The target is an SgcJ/EcaC family oxidoreductase from Micrococcales.

Target sequence: MTLFSEFTEAFNAHDAAQLADLFTEDANFVNIFGQFMPGRDGIESGHADAFDSRIAVADLNLDKVKVVDVDSEVVVMYGFWTLKQPDGADAALSVPDGSGILTGVAECAGREWRFAAVSNTRVTPAPS

Starting minibinder: MKESERIANMVNFYAHYFYFLGEGYKEKFQNAKDEKDIKELIEEAKKDFKKLLNAFLEFLDKQ

Predicted starting complex, target first:
């Protein structure tokens, strides 16, 4: 079970506390809008605000994960996701279907892996 | 995080959803086949943008 699998599980459950627990206390998150969420507390409150809104936060499907070992206690991770609206979602109040890549730095402390940093990039179709 | 920064982030959050809804309608209008389709899309767009605006205003009212 990867940290990005746990991330998508918490995200899809709309559980901001479960999501934030995957991060170190001083970790930072940058979302697809470029918003900076400082610390575990900022990650929790930022996601809670989005989950509590009338905007239907669509399910993230984790398609694959790539892990690059930095050393025995630090890795760089890439989570390739697709976003699919839940059945019956109101298009006026939901994000369009799409894909993106979560880039994370994870560290091990006390035999527990947590994200020290995550940034989320939504794939923008290239202009042609 | 300061309350003002949290609110600023949510204002920007809603701005992005207004953009997404606009992009969706840009595509729908580009694919419209006739004047009947265009008139129907106009009414649909008005309904959807009002709905999104109301969601944003409800957020602001709770602050």
């Amino acid at each position: 079970m990867t940290l990005f699998s746990e991330f998508t599980e918490a995200f899809n459950a709309h559980d901001a506390a479960q999501l934030a627990d995957l991060f170190t206390e001083d970790a930072n998150f940058v979302n697809i809008f470029g918003q900076f969420m400082p610390g575990r507390d900022g990650i929790e409150s930022g996601h809670a605000d989005a989950f509590d809104s009338r905007i239907a936060v669509a399910d993230l499907n984790l398609d694959k994960v790539k892990v690059v070992d930095v050393d025995s206690e630090v890795v760089v991770m890439y989570g390739f996701w697709t976003l699919k609206q839940p059945d019956g979602a109101d298009a006026a109040l939901s994000v369009p279907d799409g894909s993106g890549i979560l880039t994370g730095v994870a560290e091990c402390a006390g035999r527990e892996w947590r994200f020290a940093a995550v940034s989320n990039t939504r794939v923008t179709p290239a202009p042609s | 995080m300061k309350e003002s920064e949290r609110i600023a982030n949510m204002v920007n959050f809603y701005a992005h959803y207004f953009y997404f809804l606009g992009e969706g309608y840009k595509e729908k209008f580009q694919n419209a086949k006739d004047e009947k389709d265009i008139k129907e899309l106009i009414e649909e767009a008005k309904k959807d943008f009002k709905k999104l605006l109301n969601a944003f205003l409800e957020f602001l009212d709770k602050q």

All structures here are computed, so read every effect on binding as a prediction rather than a measurement.

In step 1, the Y17P+A55Y variant is predicted to bind less avidly than the starting design, which serves as the template, the best design so far. In the template, binder Tyr17 lies against target Phe33, Ile55, Ser94 and Val95, and binder Ala55 meets target Arg54. The variant cannot be placed reliably on the target. Proline lacks the backbone NH that a helix needs and may disrupt helix 1, though the new tyrosine could also contribute.

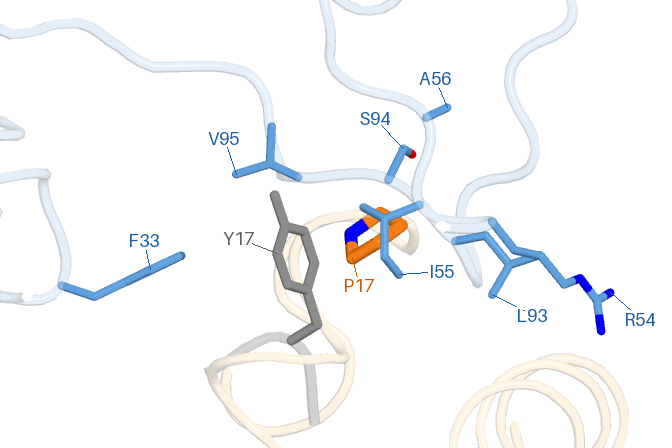
Y17P, laid onto the template's pose near target Phe33, Ile55, Ser94 and Val95, with the old side chain gray, the new one orange and target residues blue. These views use one predicted model apiece and draw its polar contacts as dashes; the text follows the consensus of the predictions, so the two can differ.

In step 2, M1N+E58K produces looser predicted binding than the template. Binder Met1 only grazes target Pro38 and Gly42, whereas Glu58 on helix 2 forms a salt bridge with target Arg54. Lysine would turn that attraction into repulsion, a plausible cause, although the variant's binding mode is uncertain.

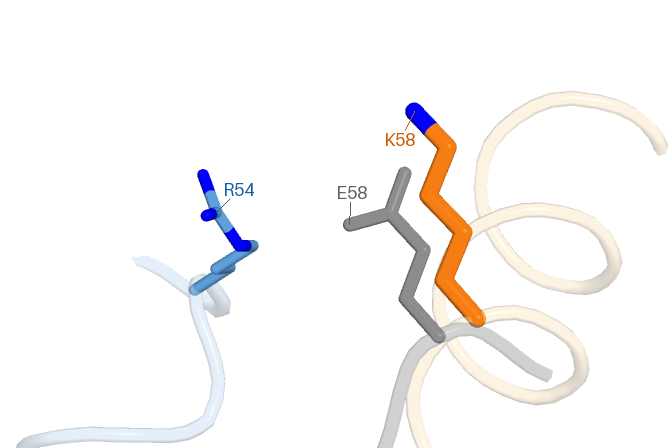
E58K beside target Arg54.

After R6P+L52S in step 3, the binder is expected to lose affinity. Binder Arg6 ordinarily pairs with target Asp49, and binder Leu52 rests against target Leu93. No dependable complex emerges for the variant, perhaps because it gives up both a charge and a hydrophobic side chain while putting proline into helix 1.

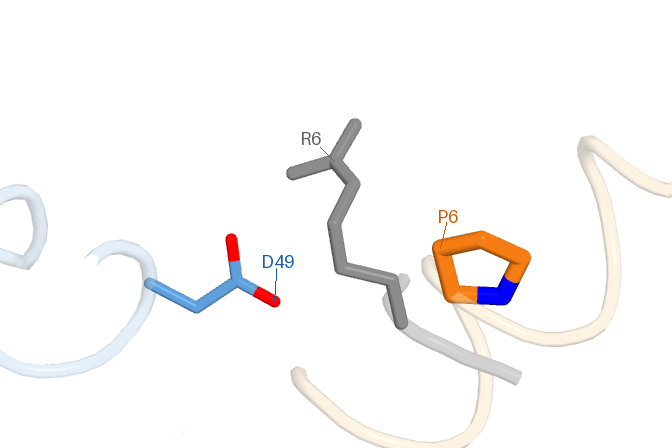
R6P beside target Asp49.

In step 4, the Y17M+G24Y variant is predicted to bind far more avidly than the template. On helix 1, Met17 keeps the tyrosine's contacts with target Ile55, Ser94 and Val95 but lets go of Phe33. Binder Gly24 has no lasting partner, whereas Tyr24 reaches target Ala91, which binder Leu21 now also touches. Binder Phe13 and Glu58 lose their packing against target Ala50 and Arg54, respectively.

A flexible methionine may let the helix settle against this target loop while the new ring extends the interface, but neither mutation is tested alone. Both carry forward in the new template.

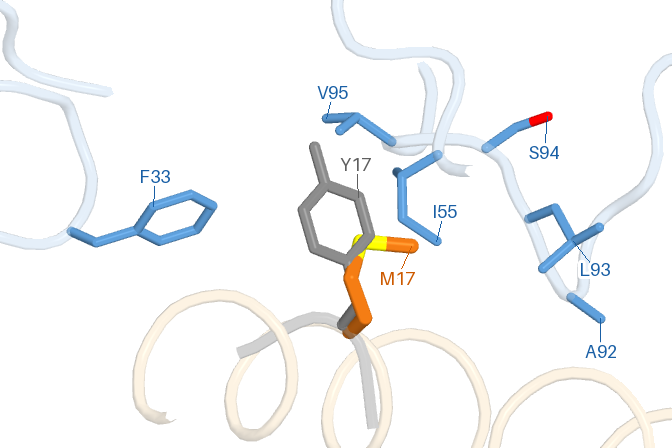
Y17M among target Phe33, Ile55, Leu93, Ser94 and Val95.

In step 5, L21M+Y24E produces much looser modelled binding. Binder Leu21 spans target Ala91 and Ala92, but methionine retains only Ala92, and binder Glu24 finds no steady partner. Binder Met1 also leaves target Gly42. Uncovering Ala91 is a likely cost, since its methyl group offers nothing to a carboxylate.

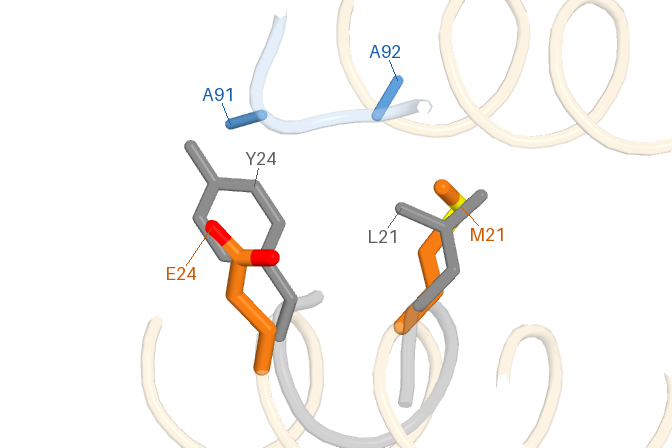
L21M+Y24E beside target Ala91 and Ala92.

After F20W+N54K in step 6, the binder is predicted to show about the same affinity as the template. Binder Phe20 contacts target Phe33 and Pro96, and the larger tryptophan adds Val95 and Arg122. Binder Met10 gains target Ala50, and binder Met17 gains target Leu93. On helix 2, Lys54 loses the asparagine's faint contact with target Arg54. The broader interface brings no evident benefit, and the template stays.

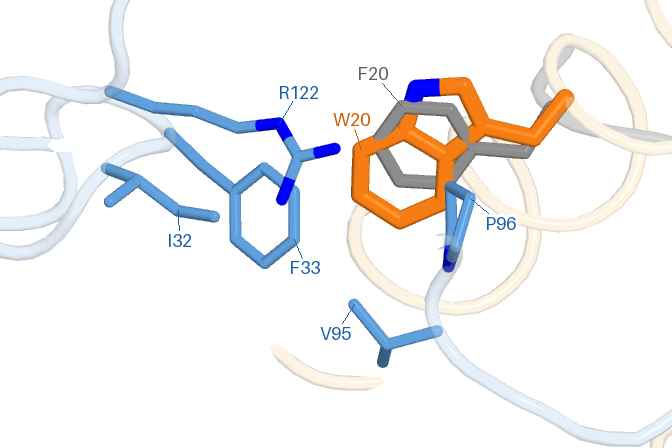
F20W among target Ile32, Phe33, Val95, Pro96 and Arg122.

In step 7, the F13L+L21V variant is expected to bind less avidly than the template. Binder Leu13 still touches target Phe33 and Ile55, as the phenylalanine does, but the shorter Val21 keeps target Ala92 and loses Ala91. Although binder Met17 picks up target Leu93, the smaller side chains probably fill the interface less completely.

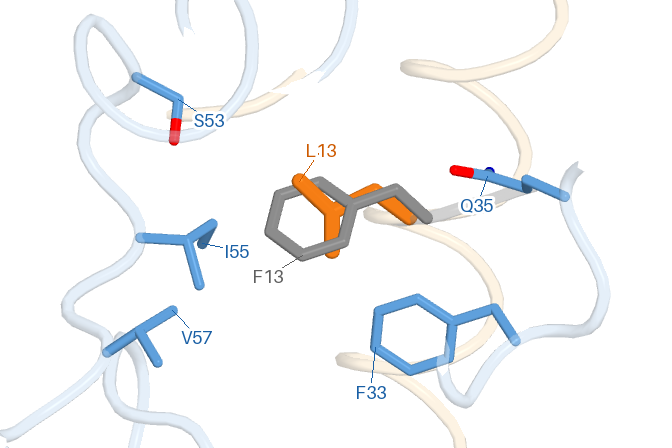
F13L near target Phe33, Gln35 and Ile55.

In step 8, F20E+K51T produces looser computed binding. Binder Glu20 keeps target Pro96 and forms a salt bridge with Arg122, but loses Phe33. On helix 2, Thr51 retains target Ala92 and Leu93 while giving up the lysine's salt bridge to Asp90. The new ion pair apparently cannot repay the loss of the old one together with the aromatic contact.

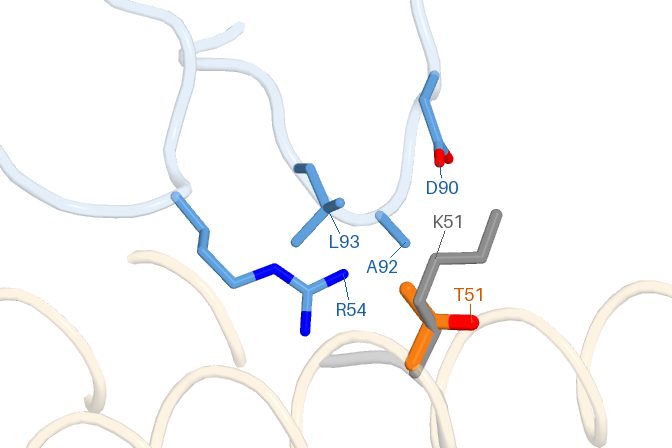
K51T near target Arg54, Asp90, Ala92 and Leu93.

After L21I+L52A in step 9, the binder is expected to show a large loss in affinity. Binder Ile21 holds only target Ala92, and both it and binder Tyr24 lose target Ala91. Binder Leu52 lightly brushes target Ile55, Ala92 and Leu93, and alanine no longer reaches Ile55. Isoleucine branches closer to the backbone than leucine, so shape may matter at position 21, while alanine may weaken packing between the binder's helices.

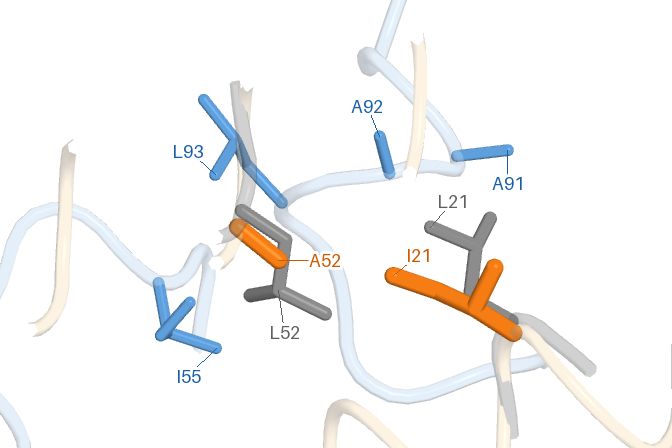
L21I+L52A near target Ile55, Ala91, Ala92 and Leu93.

In step 10, the R6E+L52R variant is predicted to bind far less avidly. Its position on the target is unresolved, so any explanation rests on the template. Glutamate replaces the binder arginine that pairs with target Asp49, probably causing repulsion, and binder Arg52 brings a charge to the nonpolar surroundings of target Ile55, Ala92 and Leu93.

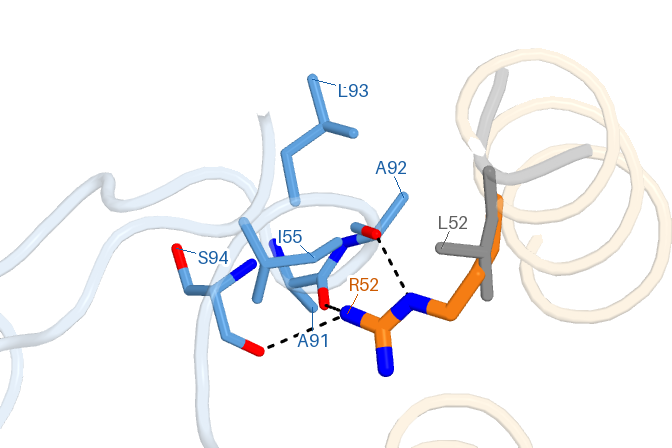
L52R near target Ile55, Ala92 and Leu93.

In step 11, N54R+A55S produces much looser predicted binding. The binder's new arginine has no stable target contact, where asparagine skims target Arg54. Binder Ala55 sits against that same target residue, but serine makes only glancing contact with it, Ile55 and Leu93. A hydroxyl may be costly to bury here, and the added positive charge may be unwelcome, though these modest contact changes do not fully explain so large a drop.

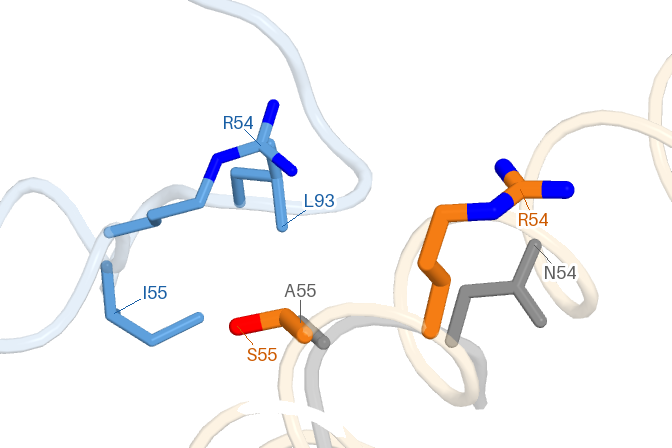
N54R+A55S near target Arg54, Ile55 and Leu93.

After N9Q+D48P in step 12, modelled affinity falls sharply. Binder Gln9 preserves the asparagine's packing and backbone hydrogen bond with target Gln35, and adds a hydrogen bond to the backbone of Phe36. Binder Pro48 removes a negative charge near target Asp90 but largely loses Ala92, and binder Lys51 stops packing against Asp90. Proline probably distorts helix 2 enough to outweigh the apparent gains.

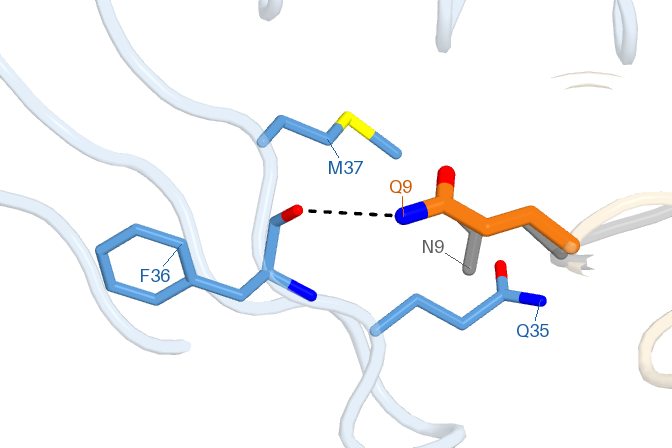
N9Q beside target Gln35, Phe36 and Met37.

In step 13, the H16V+K51N variant is expected to bind much less avidly. Binder position 16 touches target Phe33 with either side chain. Binder Asn51, however, loses the salt bridge to target Asp90 and only skims Arg54, Ala92 and Leu93. As in step 8, removing the lysine accompanies a decline, suggesting that its length and charge matter, although valine may also suit helix 1 poorly.

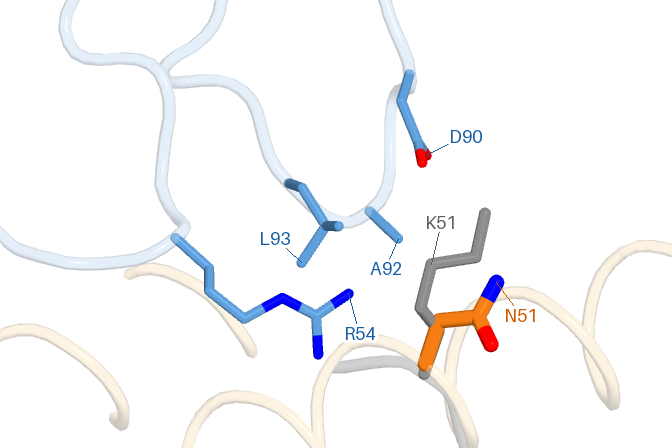
K51N near target Arg54, Asp90, Ala92 and Leu93.

In step 14, F20W+A55V produces tighter predicted binding than the template. Binder Trp20 again adds target Val95 and Arg122 to Phe33 and Pro96, while binder Val55 keeps target Arg54 and extends to Leu93. Binder Met10 and Met17 gain the same contacts as in step 6, while Met1 loses target Gly42 and Lys51 loses target Ala92.

The comparison with step 6 suggests that valine helps by filling a small nonpolar gap. Alternatively, N54K may mask a benefit of tryptophan in that step. Both F20W and A55V enter the template.

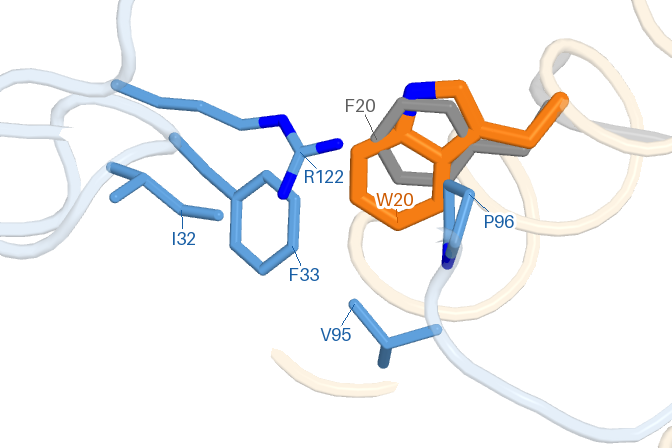
F20W with target Ile32, Phe33, Val95, Pro96 and Arg122.

After M10I+V55Y in step 15, the binder is expected to show a large loss in affinity relative to the new template. Binder Ile10 keeps target Asp49 but loses Ala50, and binder Tyr55 keeps target Arg54 while trading Leu93 for Ile55. Binder Met17, Trp20 and Leu21 lose target Leu93, Arg122 and Ala91, respectively, as binder Arg6, Tyr24 and Leu52 gain packing against target Asp49, Ala92 and Leu93. Such widespread changes suggest that the bulky ring shifts the binder.

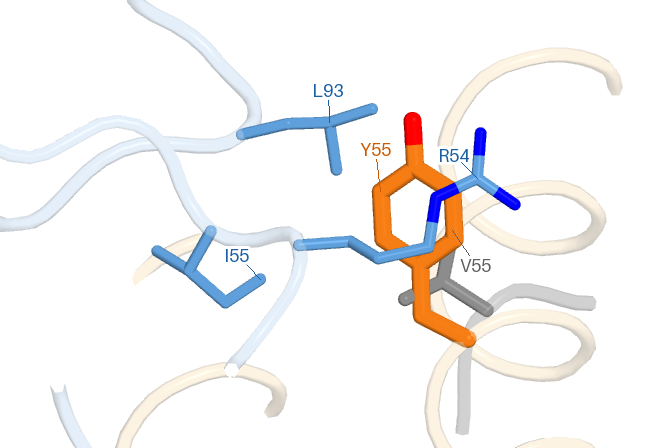
V55Y near target Arg54, Ile55 and Leu93.

In step 16, the M10T+Y14H variant is predicted to bind less avidly than the template. Binder Met10 covers target Asp49 and Ala50, but threonine scarcely reaches Asp49. Binder Tyr14 leans on target Ile55, which histidine only brushes. Both replacements are smaller and more polar, and probably leave this surface less well covered.

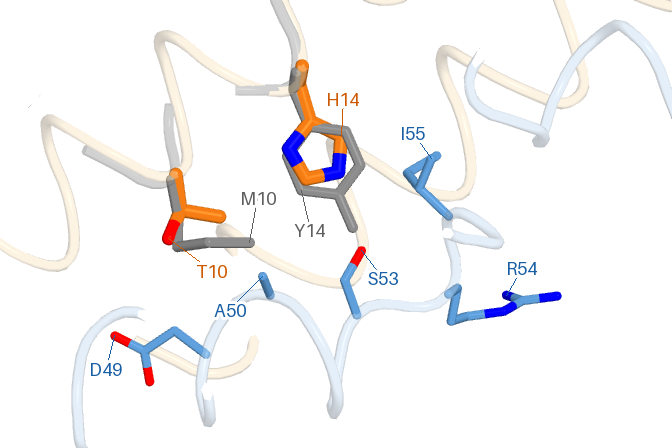
M10T+Y14H near target Asp49, Ala50 and Ile55.

In step 17, M1Q+E27Y produces looser computed binding. At the binder's N terminus, Met1 touches target Pro38, whereas glutamine has no lasting partner. Position 27 on helix 1 stays largely clear of the target before and after, and binder Met10 loses target Ala50. The lost nonpolar contacts may account for the result, but the contacts reveal nothing about the role of binder Tyr27.

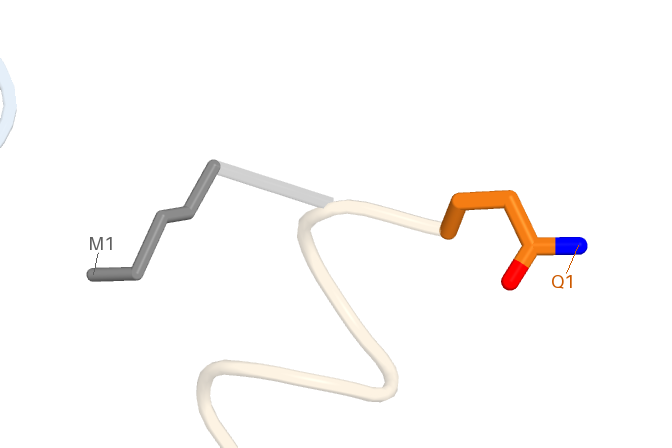
M1Q, with the template laid onto the variant's pose and no target residue near enough to draw.

The best design overall is the template from step 14, carrying Y17M+F20W+G24Y+A55V. It is predicted to bind far more tightly than the starting design, and its interface is modelled with confidence.

Final sequence: MKESERIANMVNFYAHMFYWLGEYYKEKFQNAKDEKDIKELIEEAKKDFKKLLNVFLEFLDKQ

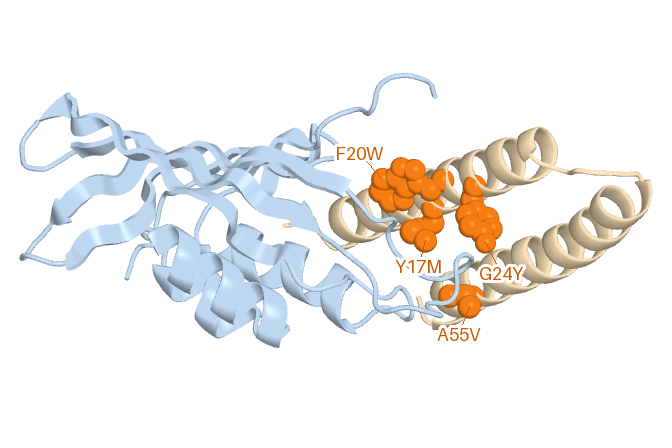
The final complex, with the target pale blue, the binder pale orange and the side chains of Y17M+F20W+G24Y+A55V as orange spheres.

For this target, the predictions favor a broad nonpolar face on helix 1. Binder Phe13, Tyr14, His16, a flexible Met17 and an aromatic residue at position 20 cover the patch around target Phe33, Ile55, Val95 and Pro96. Binder Leu21 and Tyr24 extend that face to target Ala91 and Ala92, and a long Met10 reaches target Ala50. On helix 2, position 55 appears to want a compact nonpolar side chain such as valine. Because the mutations come in pairs, each individual preference remains an inference.

Around this core, the favored designs keep salt bridges from binder Arg6, Lys51 and Glu58 to target Asp49, Asp90 and Arg54, respectively, and hydrogen bonds from binder Asn9 and Asn12 to target Gln35. The predictions argue against proline in either helix, reversing or removing those charges, replacing binder Leu21 or Leu52, shrinking the nonpolar face, and putting serine or tyrosine at binder position 55.